The target was a DUF4286 domain-containing protein from Sphingobacterium.

Target sequence: MYLYNISIITEDSVHAEIMDWVKTEILSQNEYPAKFLALLNSPHEGQTHCIQLVVEKEQDIETFNAKYLVPFQEFISTSHHGKAFIFDSIMKYL

Starting nanobody, numbered sequentially along the chain: QVQLQESGGGLVQAGGSLRLSCAASERVIGSNSVGWFRQAPGREREFLAQIGAAGGLTYYAESVKDRTTISRDNAKNTVYLEMNNLNADDTGIYFCAAHVVEFDGDLVMTFYWGQGTQVTVSS

All structures and effects on binding described here were computed, not measured.

The first variant combined A53R in CDR2 with V101Y in CDR3. Ala53 lay against target residues Asp88, Ser89 and Ile90, its backbone hydrogen-bonded to Asp88, while Val101 touched the target's Ser89 and Met91. Given these edits, the model expected far weaker binding than for the parent, meaning the best design so far. No reliable pose emerged. One or both larger side chains probably crowded this target strand.

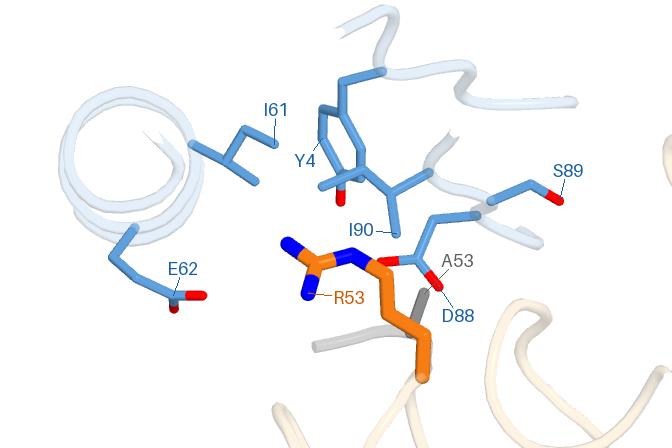
A53R near target Asp88, Ser89 and Ile90, with the old side chain gray, the new one orange and target residues blue. Each close-up shows one of several predicted models, with close polar atoms joined by dashes; only those that persist from model to model count as bonds in the text.

V28I lengthened a CDR1 residue that had no lasting contact with the target. The variant seemed, in the prediction, to bind about as strongly as the parent, and was not kept. Ile28 found no stable partner either, which likely explains the indifference.

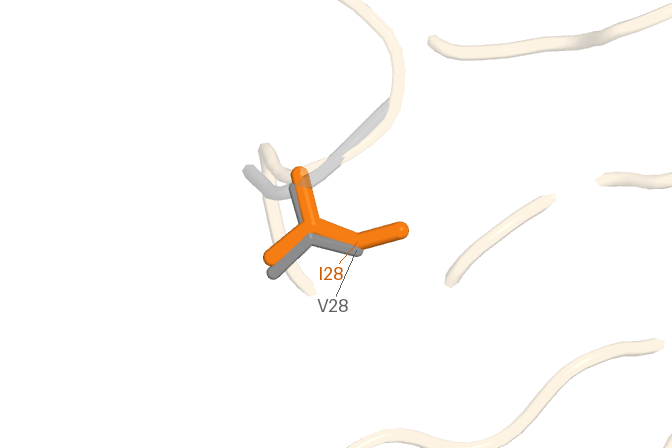
V28I, with no target residue close enough to draw.

S33Q replaced a CDR1 serine that rested on target Phe87 and hydrogen-bonded to target Asp88 through both backbone and side chain. With this edit, the parent was predicted to remain by far the better binder. The variant could not be placed with confidence, suggesting that glutamine was too long for a spot where the two backbones meet.

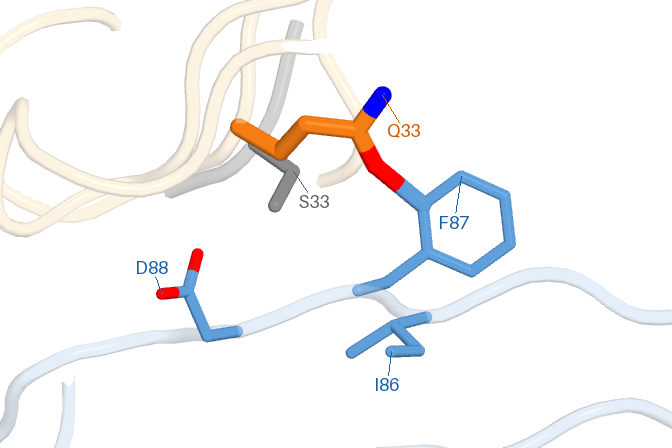
S33Q beside target Ile86, Phe87 and Asp88.

A53N and Y59L came together in CDR2. Ala53 sat on the target's Asp88 to Ile90 stretch, and Tyr59 on its Gln73 and Ser77. Given this pair, the model expected diminished binding, and the parent stayed. The pose shifted, leaving Asn53 on target Ile90 without the bond to Asp88, and Leu59 on target Val70. The binder's Phe37 and His99 gained contacts, but its Ser31 lost a backbone bond to Ile90. Disturbed pairing along the strand may have been the cost, though neither edit was tested alone.

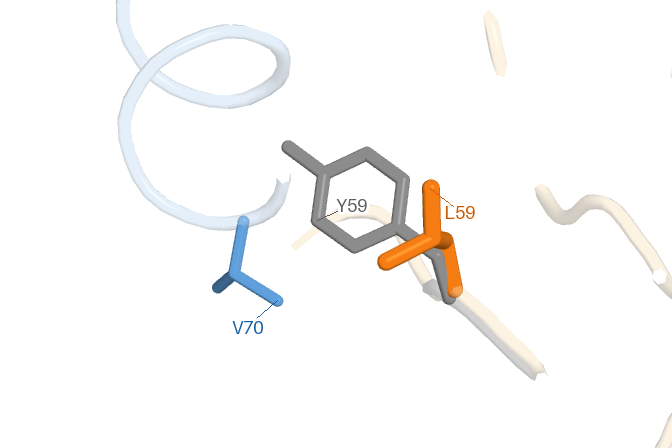
Y59L near target Val70, with the old binder laid onto the new pose.

S31K and S33I changed the CDR1 serines whose backbones paired with target Ile90 and Asp88, respectively. This variant appeared in the model to bind far less strongly than the parent and was dropped. It had no dependable pose. Branched isoleucine may have crowded position 33, as glutamine seemed to, but a contribution from the lysine could not be excluded.

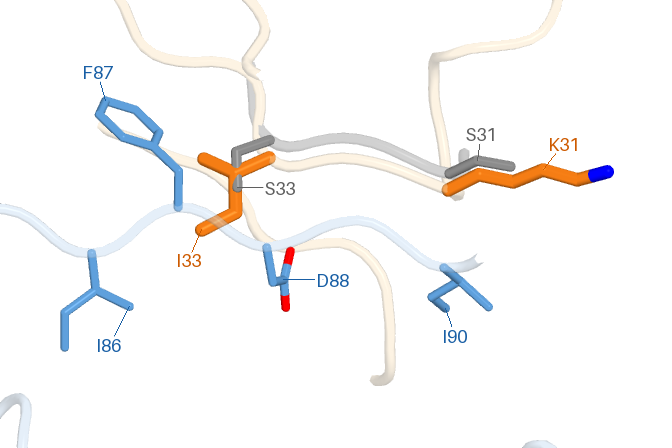
S33I and S31K with target Ile86, Phe87, Asp88 and Ile90.

G52V added a side chain to a CDR2 glycine that only grazed target Asp88. With it, the parent was predicted to be roughly matched as a binder, and the edit was not kept. Val52 settled against Asp88, and the binder's Ala54 and Val101 gained backbone hydrogen bonds. Lost packing, including that of binder Leu57 on target Leu69, may have offset these gains.

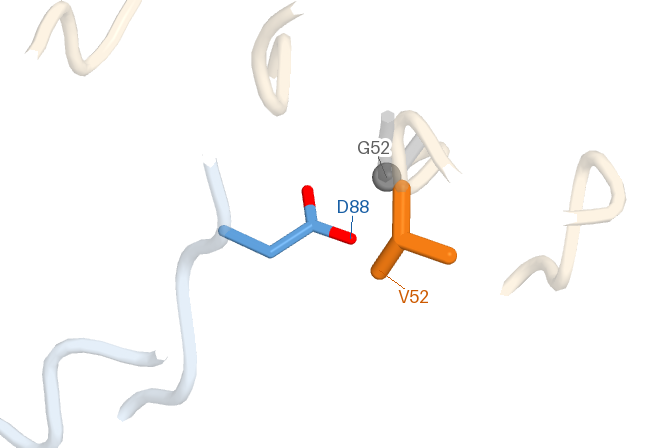
G52V next to target Asp88.

V101T put a hydroxyl on the CDR3 residue that touched target Ser89 and Met91. Given this edit, the model expected improved binding, and the variant became the parent. Thr101 lay against target Asn5 and made a backbone hydrogen bond to Ser89. Elsewhere in the loop, His99 bonded to target His44, Leu107 reached target Leu39 and Met109 reached target Pro43, while framework Phe47 left target Phe85. Threonine has nearly the shape of valine and probably suited the polar neighbors better.

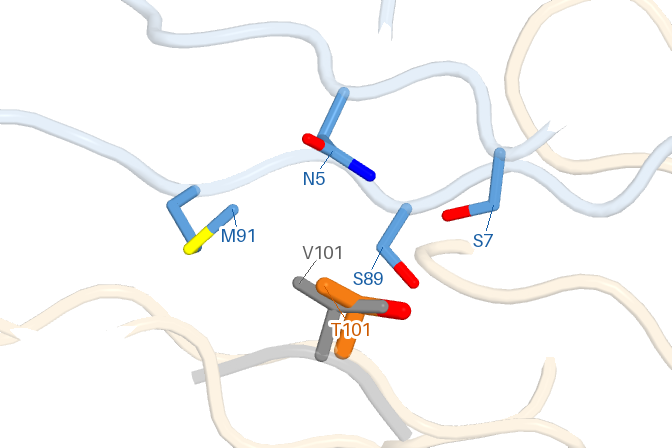
V101T among target Asn5, Ser7, Ser89 and Met91.

L107G removed the CDR3 side chain that now rested on target Leu39. By the prediction, the variant bound far less strongly than the parent, so leucine stayed. Gly107 merely brushed target Gln52, and binder His99 lost its bond to target His44, although other contacts formed. Losing hydrophobic cover and loosening the loop were both plausible causes.

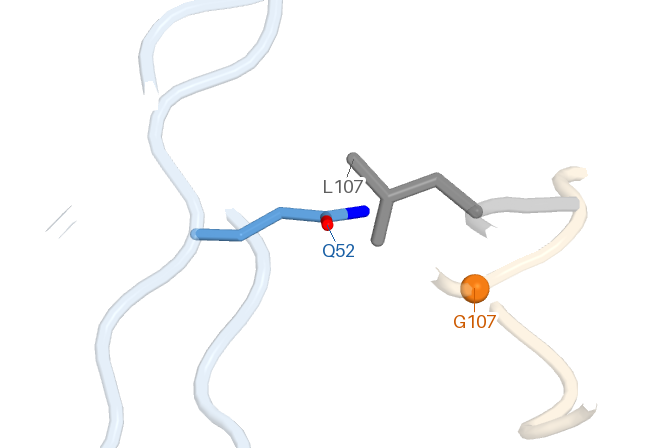
L107G near target Gln52, with the old binder laid onto the new pose.

S33N returned to the serine that contacted target Phe87 and Asp88. Had it been adopted, the parent's predicted binding would have been about equalled, and serine was retained. Asn33 preserved the Phe87 contact and the backbone pairing but not the other hydrogen bonds to Asp88. Set beside glutamine and isoleucine, this suggested that a compact fit mattered more than the hydroxyl.

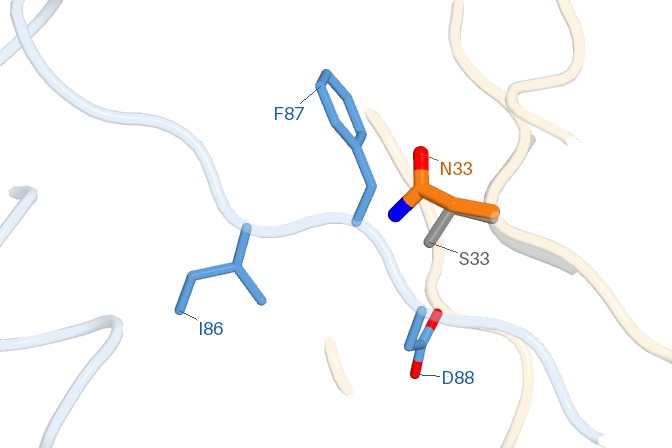
S33N beside target Ile86, Phe87 and Asp88.

N32Y in CDR1 was paired with G55L in CDR2. Asn32 hydrogen-bonded to target Ser89, and Gly55 hardly reached target Glu62. Given both edits, the model expected greatly diminished binding, and neither was carried forward. Leu55 packed against the target helix at Glu62 and Asn65, but Tyr32 only skimmed the strand and made no bond to Ser89. That loss was a likely contributor, though the two edits were not separated.

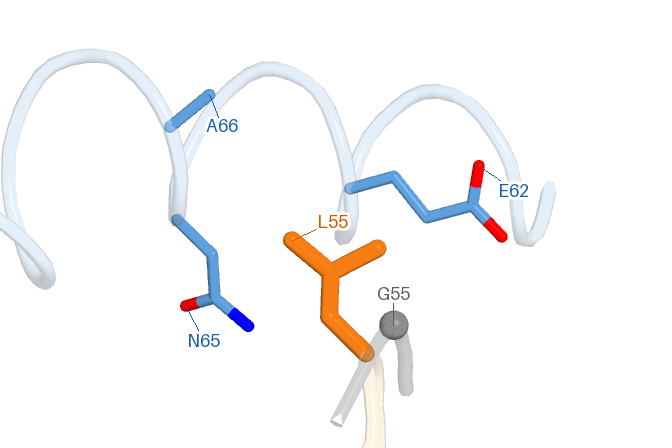
G55L by target Glu62, Asn65 and Ala66.

M109L altered a CDR3 methionine that spanned target Leu39, Pro43 and Thr48. The variant seemed, as modelled, to bind less strongly than the parent and was set aside. Of those partners, Leu109 retained only Leu39. The shorter, branched side chain presumably could not follow the surface as flexible methionine did.

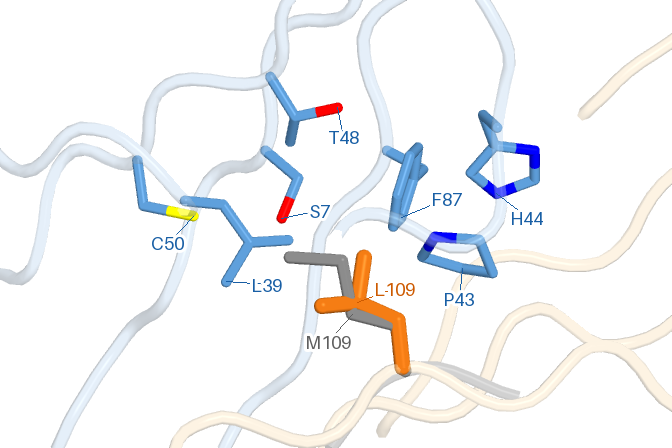
M109L with target residues including Leu39, Pro43 and Thr48.

S31A took the hydroxyl off the CDR1 residue whose backbone paired with target Ile90. With this edit, the parent was expected to be about matched in binding, and it stayed in place. Ala31 made the same backbone bond, so the hydroxyl appeared dispensable.

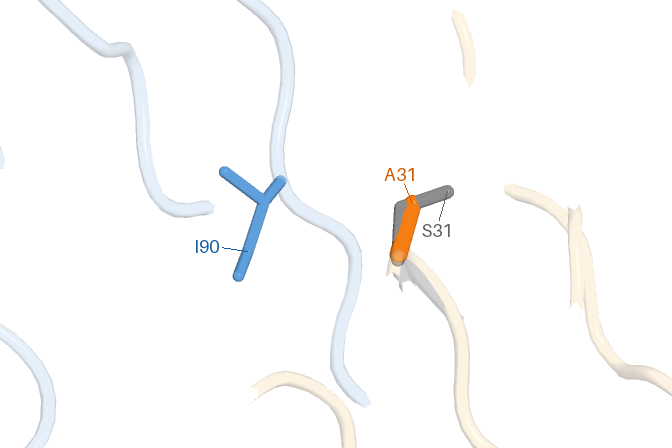
S31A next to target Ile90.

G52M in CDR2 came with H99I in CDR3. Gly52 was scarcely in contact with target Asp88, while His99 bonded to target His44 and leaned on target Phe87. Given the pair, the model expected stronger binding, and both edits entered the parent. Met52 reached target Leu69 as well as Asp88, and Ile99 stayed on Phe87 without the His44 bond. Binder Phe47 regained target Phe85, binder Ala54 traded target Ile90 for Tyr4 and a backbone bond to Asp88, and binder Leu57 left Leu69. Methionine's reach, longer than that of the valine tried earlier, may have helped, as may a nonpolar neighbor for Phe87, but neither edit could be credited alone.

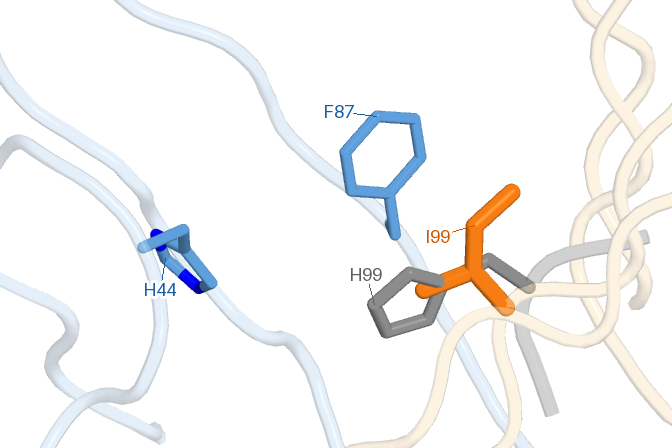
H99I with target His44 and Phe87.

S31R placed a long, charged side chain where the binder's backbone met target Ile90. The variant appeared to bind about as strongly as the parent in the prediction, and was not adopted. Arg31 kept the backbone bond, as alanine had, implying that this position worked mainly through its main chain.

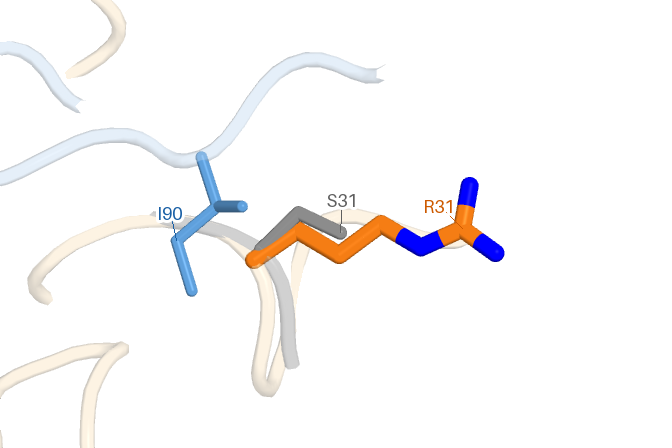
S31R next to target Ile90.

L107W enlarged the CDR3 leucine, which in this parent touched target Leu39 and Cys50. With the edit, the parent was predicted to be outperformed, and the variant took its place. Trp107 lay on a different patch, formed by target Leu3, Gln52 and Met91. Its broad ring probably covered more of the sheet, consistent with the order of glycine, leucine and tryptophan at this position.

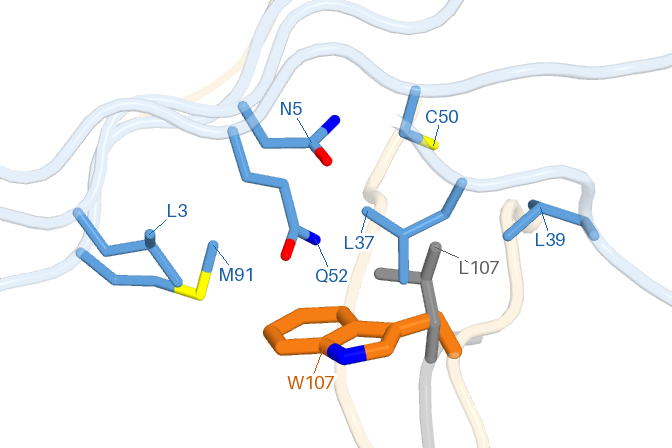
L107W with target residues including Leu3, Leu39, Cys50, Gln52 and Met91.

A54S was combined with W107L. Ala54 in CDR2 touched target Tyr4 and bonded through its backbone to target Asp88, while Trp107 covered target Leu3, Gln52 and Met91. Given these edits, the model expected weaker binding, so the parent stood. Ser54 kept alanine's contacts and added a hydrogen bond to target Asn65, and Leu107 went back to target Leu39 and Cys50. Undoing the tryptophan likely explained the decline, leaving the serine's own effect uncertain.

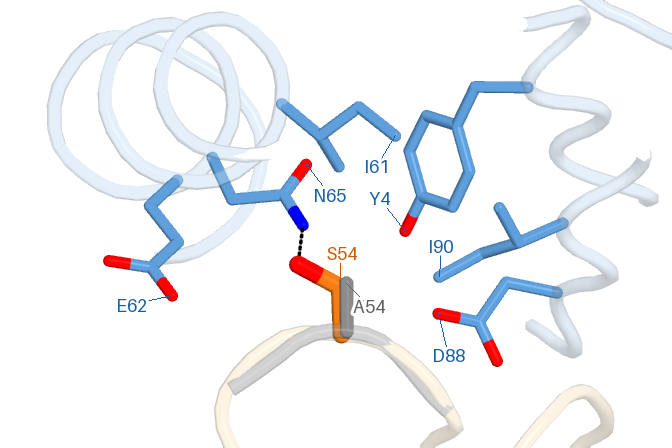
A54S with target residues including Tyr4, Asn65 and Asp88.

N32G removed the CDR1 side chain that hydrogen-bonded to target Ser89. In the model, this variant seemed to bind far less strongly than the parent, and it was discarded. Gly32 made only glancing contact with target Asp88 and Ser89. Binder Thr101 also lost its bonds to target Ser7 and Ser89, and binder Met52 moved from target Leu69 to Ile86 and Phe87. Asn32 may therefore have both gripped the strand and steadied the neighboring loops, which would also fit the variant containing N32Y.

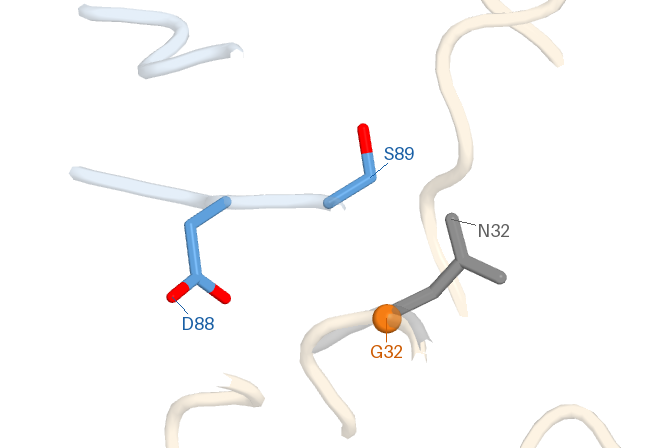
N32G beside target Asp88 and Ser89.

The best design overall carried G52M, H99I, V101T and L107W. It was predicted to bind far better than the starting nanobody, with a confidently modelled interface.

Final sequence: QVQLQESGGGLVQAGGSLRLSCAASERVIGSNSVGWFRQAPGREREFLAQIMAAGGLTYYAESVKDRTTISRDNAKNTVYLEMNNLNADDTGIYFCAAIVTEFDGDWVMTFYWGQGTQVTVSS

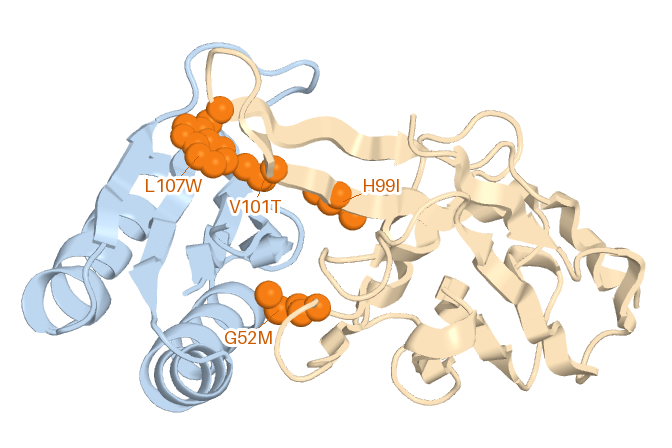
The final complex, with the target pale blue, the binder pale orange and the side chains changed from the start as orange spheres.

The predictions favored a binder that fitted closely along the target strand from Phe85 to Met91. In CDR1, that meant backbone pairing at positions 31 and 33, and asparagine at 32 to bond with target Ser89. Position 31 accepted serine, alanine or arginine, whereas 33 suited compact serine or asparagine. In CDR2, the small Ala53 and Ala54 offered backbone bonds to target Asp88. Binder Phe47, Gln50, Tyr59 and Phe111 added contacts, though their individual worth was untested.

Around that core, the model preferred small, polar threonine at binder position 101, a large aromatic at 107, flexible methionine at 109, and the hydrophobic Met52 and Ile99 taken together. It disfavored glycine at 32 or 107, glutamine at 33 and leucine at 109. Larger residues at 53, tyrosine at 32 or 101 and isoleucine at 33 also looked best avoided, although each was seen only alongside another edit.